User: A phenylalanine set between prolines in a loop marks this site on Deinococcus dihydroneopterin aldolase. How does a 79-residue minibinder meet it?

Target: MTSRVVLEGLEFHARHGVYDTEAVLGARFVVDAELHYDFAGLPDDLARAVNYAAVYDAIRDEVTGRRHNLIEVLTDRIARRLLCDQPTLERVVVRVHKPFAPLPGVFRDVYAELELRQDTARA

Starting binder: GYLEDLLKFFDEESKDVDPEEVKKYKKLFLKEHKEMLKRMEDSDYSDEERERALKRNKERFKEIFKFMFKNKREEKKKR

A model of the two together, with the target as the first chain:
């Protein structure tokens, strides 16, 4: 049995993508992070819980730092960073959304999603 | 139309931003707007579908201008 804390809908402006206008003008990105670890029955002690404030800071740093051509790469780096920073996590699910991808169509969203387990991340 | 509305919004959001940067960003926006219109015309869209795609693209640029120039104004406030 597993439990999770979810940071949902974290909004950023960043310059990821392959188009020149993306690199200069940027775009809106949205990140979700599911933090899976067993906290059923945990004592009320901050030292034993995943620090979601630190998780937010790590996500912000990855999104607003080095530019990537592909959101798949950004998603992978966030997932690996979270597992590295938070050894208590059993696994993460990270989604990086690009709701205003520069496509000519009408669509609700574009996103990459990665599930990564703590034991797999070290391989 | 859509371009006129976007340019009005751009001008409003770019107040108090370095005029040379504003000129650069407007040029890039106009280039992409023209390219996106061509891609929409190359698509097999009905008039209704094209109008929805234009509206979505208008929302996209409004978000870009809002956040990009907000960051520029906040950088100006820092010493």
């Amino acid at each position: 049995m597993t439990s999770r804390v979810v940071l949902e809908g974290l909004e950023f402006h960043a310059r990821h993508g392959v188009y020149d206008t993306e690199a200069v003008l940027g775009a809106r990105f949205v990140v979700d992070a599911e933090l899976h670890y067993d906290f059923a029955g945990l004592p009320d002690d901050l030292a034993r819980a995943v620090n979601y404030a630190a998780v937010y800071d790590a996500i912000r740093d990855e999104v607003t730092g080095r530019r990537h051509n592909l959101i798949e790469v950004l998603t992978d780096r966030i997932a690996r960073r979270l597992l590295c920073d938070q050894p208590t996590l059993e696994r993460v699910v990270v989604r990086v959304h690009k709701p205003f991808a520069p496509l000519p169509g009408v669509f609700r969203d574009v996103y990459a999603e990665l599930e990564l387990r703590q034991d797999t991340a070290r391989a | 139309g859509y371009l006129e509305d976007l340019l009005k919004f751009f001008d409003e959001e770019s107040k108090d931003v370095d005029p040379e940067e504003v000129k650069k960003y407007k040029k890039l926006f106009l280039k992409e707007h023209k390219e996106m219109l061509k891609r929409m015309e190359d698509s097999d869209y009905s008039d209704e579908e094209r109008e929805r795609a234009l509206k979505r693209n208008k929302e996209r640029f409004k978000e870009i201008f809002k956040f990009m120039f907000k960051n520029k104004r906040e950088e100006k406030k820092k010493r």

Advisor: Every structure here is computed, and each effect reflects a model's assessment of the interface rather than a measurement. That phenylalanine is the target's F100, and the binder's third helix surrounds it with R56, E59, R60 and E63. Binder M36, R39, M40 and Y45 meet the same loop around P104, while binder Y25, L28, E32, I64 and M68 cover a target helix bearing T21, V24 and L25.

User: Call the best design so far the reference, and build each round on it. Does the binder substitution E63D help or hurt?

Advisor: It is predicted to help. On helix 3, the glutamate rests against target F100. The shorter aspartate keeps that contact and forms a salt bridge with target R28, probably because its charge is better placed. Binder L28 also gains contact with target D20 and T21. E63D enters the reference.

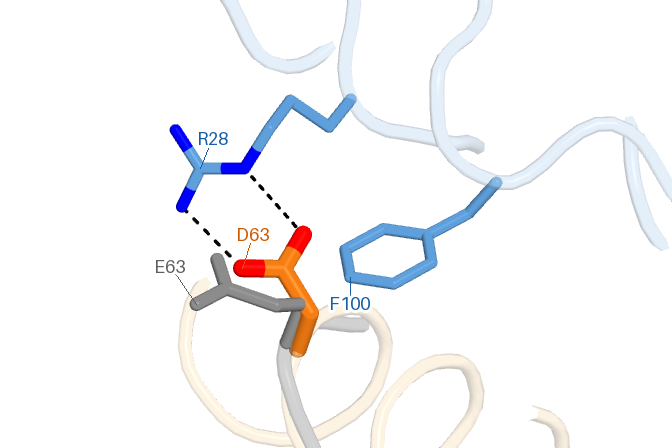
E63D beside target R28 and F100, with the old side chain gray, the new one orange and target residues blue. Here and below, any dashes link polar atoms that lie close in one sampled model; the description keeps to bonds found in a majority of the models.

User: Is D63L+N71T expected to increase affinity for the target?

Advisor: No; a large decrease is expected, and the pair is dropped. No reliable binding pose emerges. Leucine cannot keep the salt bridge to target R28, whereas binder N71 only grazes target H13. The lost charge is thus the likelier cause, though neither substitution is tested alone.

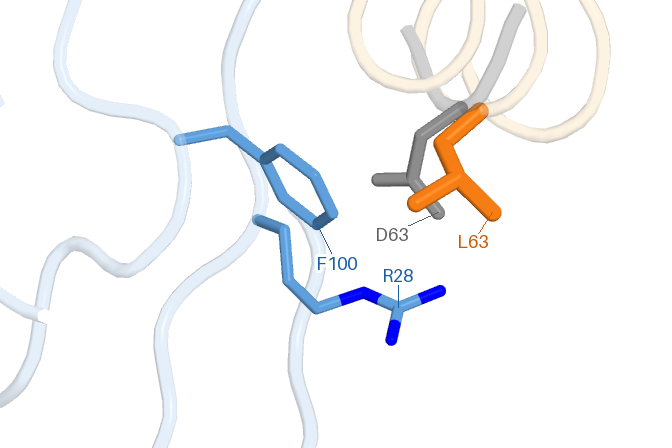
D63L with target R28 and F100.

User: Does R39K+Y45W weaken the interaction?

Advisor: Yes, severely in the prediction, so the reference stands. In it, R39 on helix 2 and Y45 in the following loop hydrogen-bond to the target backbone at P102 and P104, respectively. Lysine's shorter reach or the loss of tyrosine's hydroxyl could disrupt those bonds, but the modelled complex is too uncertain to tell.

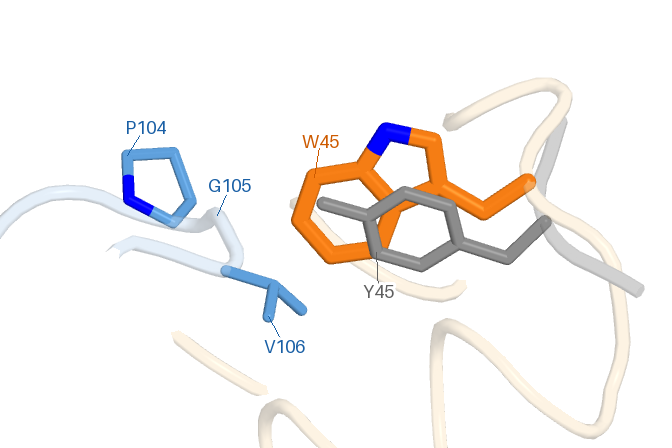
Y45W near target P104, G105 and V106.

User: Is the interaction likely to be reinforced by F67L?

Advisor: No, it is likely left as is. On helix 3, phenylalanine lies against target H13, and leucine touches both H13 and R28. Binder N71 gains a hydrogen bond to target H13, while binder E32 loses one to target T21. These changes may cancel, and the reference keeps F67.

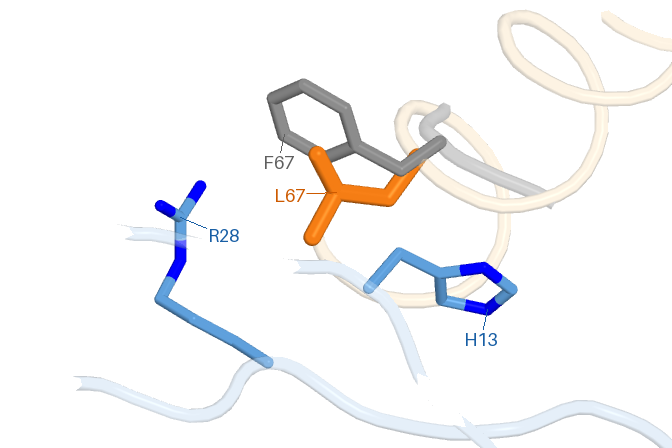
F67L alongside target H13 and R28.

User: Does M36W+R39F help or hurt?

Advisor: It hurts, by the prediction, and is set aside. On helix 2, flexible M36 fits against target P102, L103 and P104, and R39 bonds to that loop's backbone. Tryptophan may be too bulky, and phenylalanine's side chain cannot donate a hydrogen bond. The variant has no dependable pose, and either substitution could be responsible.

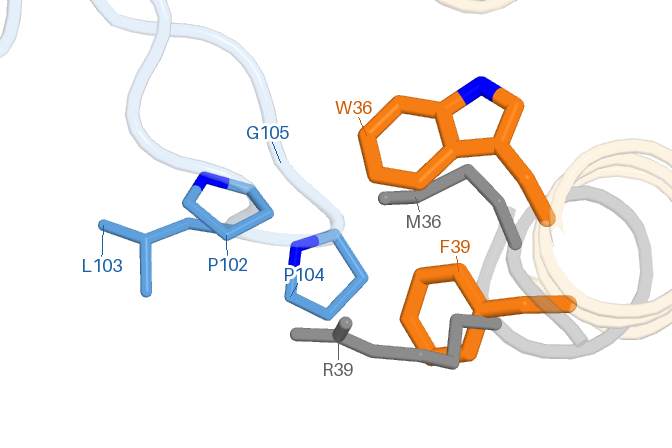
M36W+R39F by target P102, L103 and P104.

User: Is R52Y expected to raise affinity?

Advisor: No; a steep fall is expected, so R52 stays. This helix 3 arginine leans on target V106, and with tyrosine the binder cannot be placed with confidence. A rigid ring may fit poorly where a flexible, charged chain lies, although that contact alone hardly explains so large an effect.

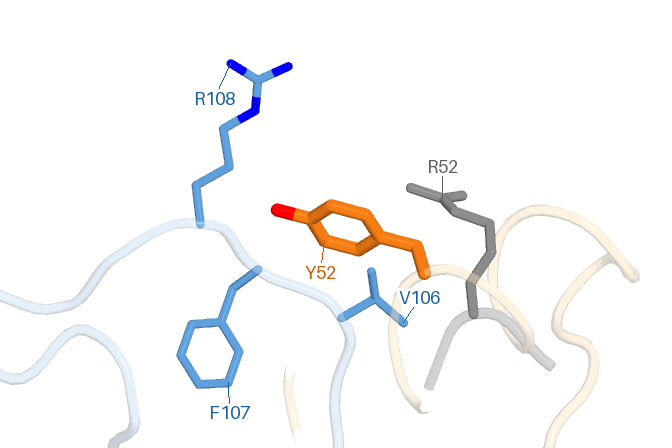
R52Y with target V106, F107 and R108.

User: Does K24R weaken the interaction?

Advisor: No, the modelled interaction is essentially unaffected. Either side chain on helix 2 just brushes target V24, so exchanging one positive residue for another at the rim seems to matter little. The reference retains lysine.

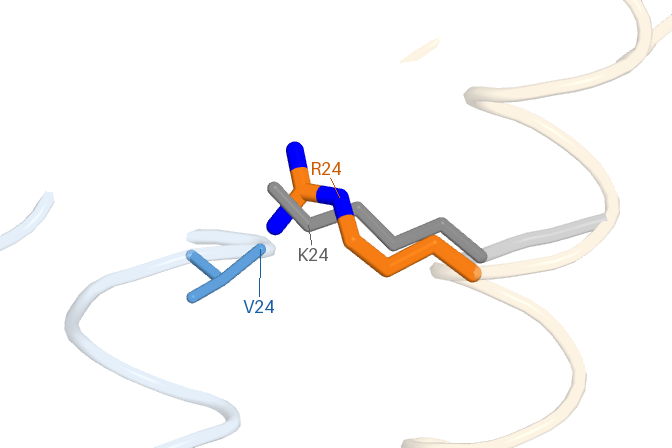
K24R near target V24.

User: Is R60Q+F67L likely to reinforce binding?

Advisor: No, it likely undermines it badly, leaving no trustworthy pose, and is not kept. Binder R60, on helix 3, lies against target F100 and P102 and hydrogen-bonds to the F100 backbone. Since F67L alone is about neutral, suspicion falls on R60Q: glutamine is uncharged and may be too short to make that bond.

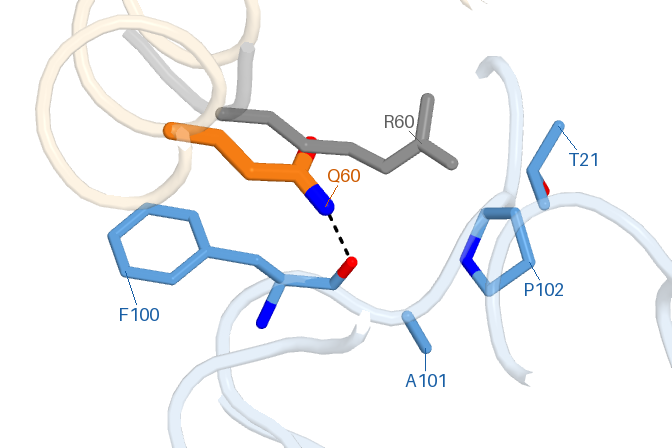
R60Q with target T21, F100, A101 and P102.

User: Does R56K help or hurt?

Advisor: Neither, as computed. In the reference, this helix 3 arginine bonds to the target backbone at P99 and F107 and touches the F107 side of the loop. Lysine preserves those contacts and also touches target F100, while binder L28 trades target D20 for L25. Either long, positive donor seems to serve, and R56 remains.

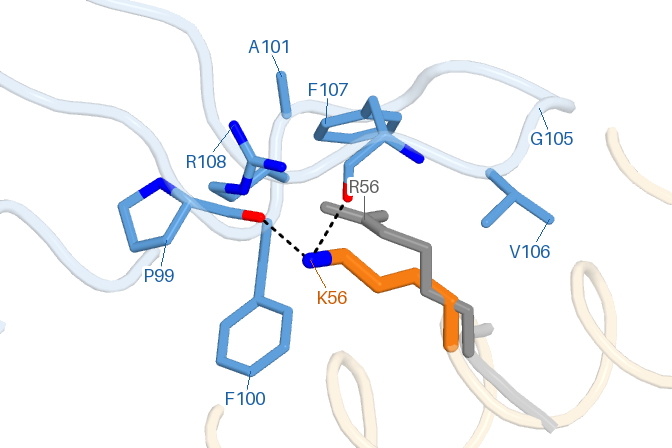
R56K among target P99, F100 and F107.

User: Is an increase in affinity expected from R52Y+A53Q?

Advisor: No; a large decrease is expected, and the reference is unchanged. On helix 3, R52 contacts target V106, and A53 sits at the edge of contact with target P104 and V106. The variant's placement is uncertain. R52Y is already very damaging alone in the predictions, so this says little about glutamine.

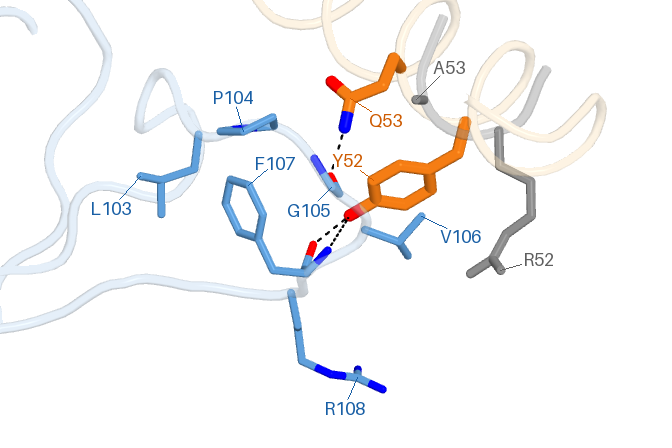
R52Y+A53Q along target residues L103 to R108.

User: Does A53F weaken the interaction?

Advisor: Yes, it is predicted to weaken it. The ring makes fuller contact with target P104 than alanine does, and binder R56 gains a bond to the target backbone at R108. However, binder R39 and Y45 lose their bonds to the backbone of target P102 and P104. The bulk apparently displaces useful neighbors, so alanine stays.

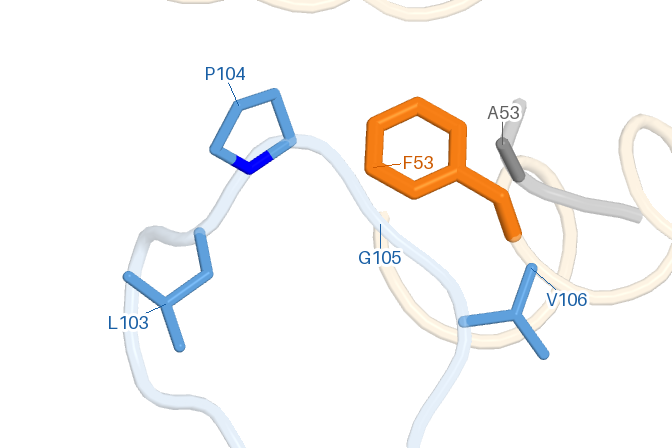
A53F by target L103, P104, G105 and V106.

User: Is the interaction likely to be reinforced by A53K?

Advisor: No, it is likely to be greatly undermined, and the substitution is discarded. There is no credible pose to inspect. Together with A53F, this suggests that the gap beside target P104 and V106 suits a small residue; lysine may add the cost of burying a charge.

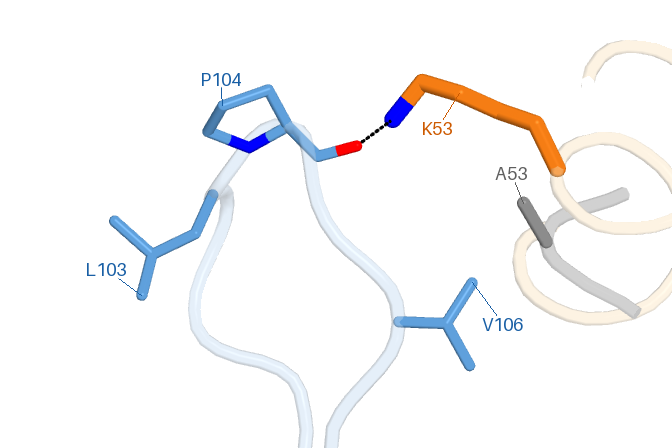
A53K near target L103, P104 and V106.

User: Does M40I+M68F help or hurt?

Advisor: It helps in the prediction, and both substitutions join the reference. Like the methionines they replace, I40 on helix 2 meets target P104 and F68 on helix 3 meets target L25. Elsewhere, binder E32 gains contact with target Y19 and a bond to the D20 backbone, and binder R39 hydrogen-bonds to Y19. Stiffer hydrophobic side chains may seat the helices better, but neither can be credited separately.

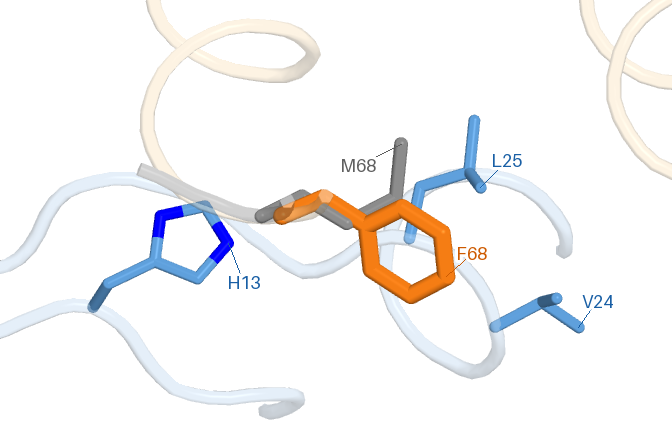
M68F with target H13, V24 and L25.

User: Is R60I+I64S expected to increase affinity?

Advisor: No; a sharp decrease is expected, with no well-defined complex, and the pair is dropped. Isoleucine at binder position 60 cannot reproduce arginine's bond to the target F100 backbone. A helical turn away, serine removes the hydrophobic bulk that I64 presses against target L25. Either loss could matter, and the result is consistent with the round containing R60Q.

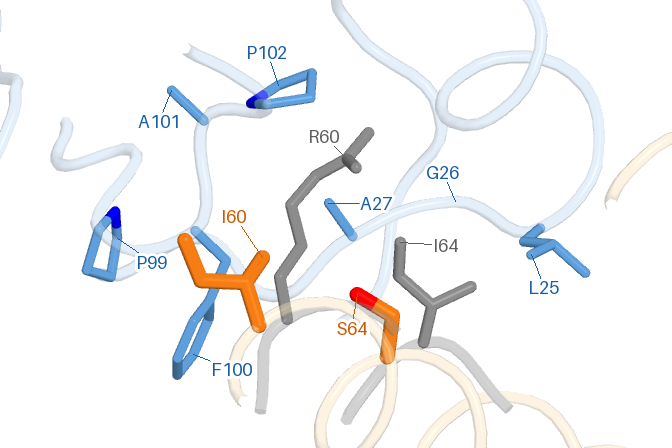
R60I+I64S near target L25, F100 and P102.

User: Does E32L+R52Y weaken the interaction?

Advisor: Yes, the predicted interaction is far weaker and its geometry unreliable, so the reference holds. On helix 2, E32 hydrogen-bonds to target T21 and to the backbone of D20 and T21, which leucine's side chain cannot do. Yet R52Y, beside target V106, could account for the decline by itself, leaving the cost of E32L unknown.

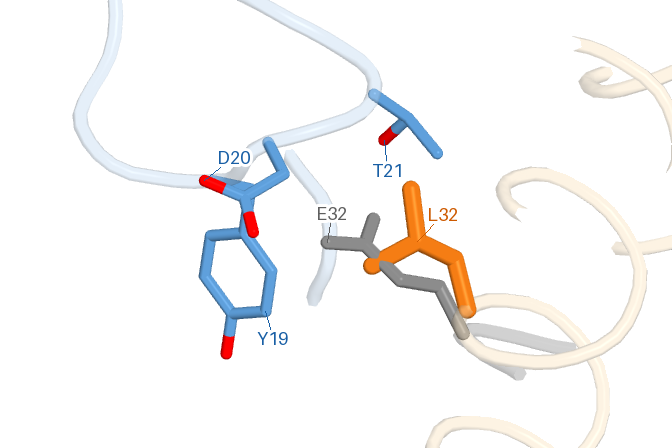
E32L, overlaid on the reference pose, with target Y19, D20 and T21.

User: Is N71E likely to reinforce the interaction?

Advisor: Yes, it is likely reinforced. Asparagine, far along helix 3, scarcely reaches target H13, whereas glutamate forms a salt bridge with target R15. Binder E32 and R39 lose their recently gained contacts with target Y19 and D20, but the charge pairing appears to outweigh that. N71E is carried forward.

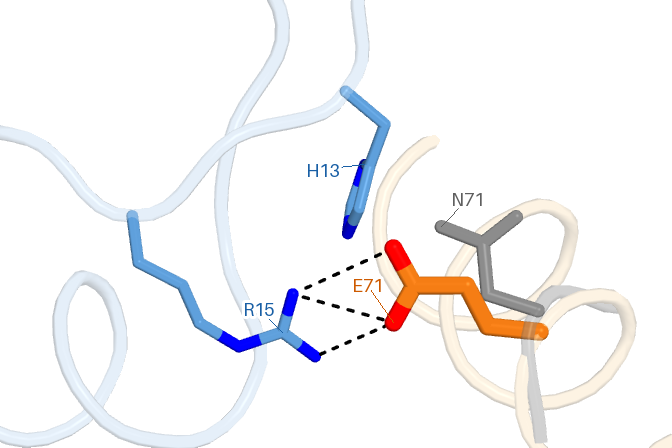
N71E beside target H13 and R15.

User: Does S43K+F67L help or hurt?

Advisor: It is predicted to help, and the pair enters the reference. Binder loop position 43 only skims target P104 either way, and L67 touches target H13 and R28, as F67 does by this stage. Binder E32 and R39 recover their contacts around target Y19 and D20, while binder D63 loses packing against target R28 but keeps the salt bridge. These contacts do not clearly explain the gain. F67L alone is neutral on an earlier reference, so the lysine, the changed surroundings or the combination may be responsible.

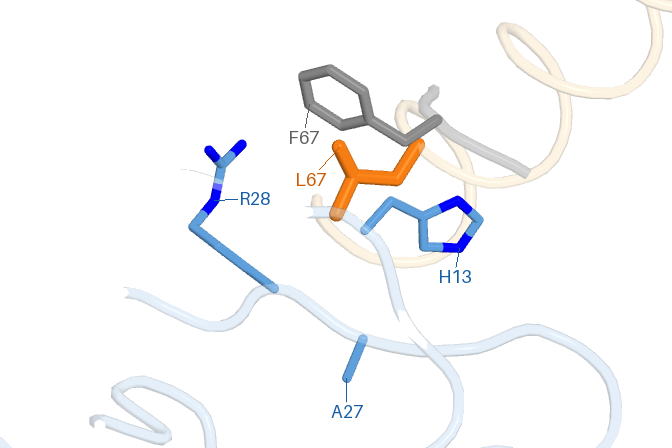
F67L with target H13, A27 and R28.

User: Which design is best overall?

Advisor: The one carrying M40I+S43K+E63D+F67L+M68F+N71E. Its interface is modelled with confidence, and it is predicted to bind far better than the starting design.

Final binder: GYLEDLLKFFDEESKDVDPEEVKKYKKLFLKEHKEMLKRIEDKDYSDEERERALKRNKERFKDIFKLFFKEKREEKKKR

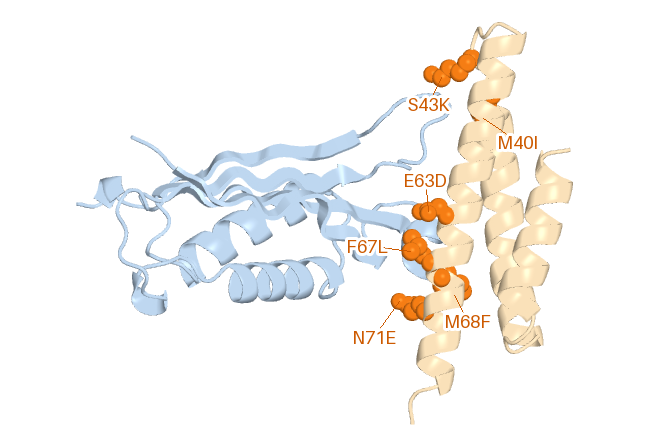
The whole final complex, with the target pale blue, the binder pale orange and side chains that differ from the start as orange spheres.

User: What does this target want from a binder?

Advisor: The predictions favor hydrogen-bond donors that reach the backbone of the target's F100 loop: binder R39, Y45, R60, and arginine or lysine at 56. They also favor hydrophobic cover, with binder M36 and I40 against target P104, and binder Y25, L28, I64 and F68 over target V24 and L25. Leucine or phenylalanine at binder position 67 can meet target H13.

Acidic side chains complete the modelled interface. Binder D63 and E71 pair with target R28 and R15, the gains most clearly traced to single substitutions, and binder E32 bonds around target T21.

The predictions disfavor large residues at binder position 53 and tyrosine at 52. Less certainly, because the evidence comes from paired substitutions, they disfavor replacing R39, Y45 or R60, removing the charge at 63, enlarging M36 or making I64 polar. Extra packing near the loop seems a poor trade when it costs backbone hydrogen bonds.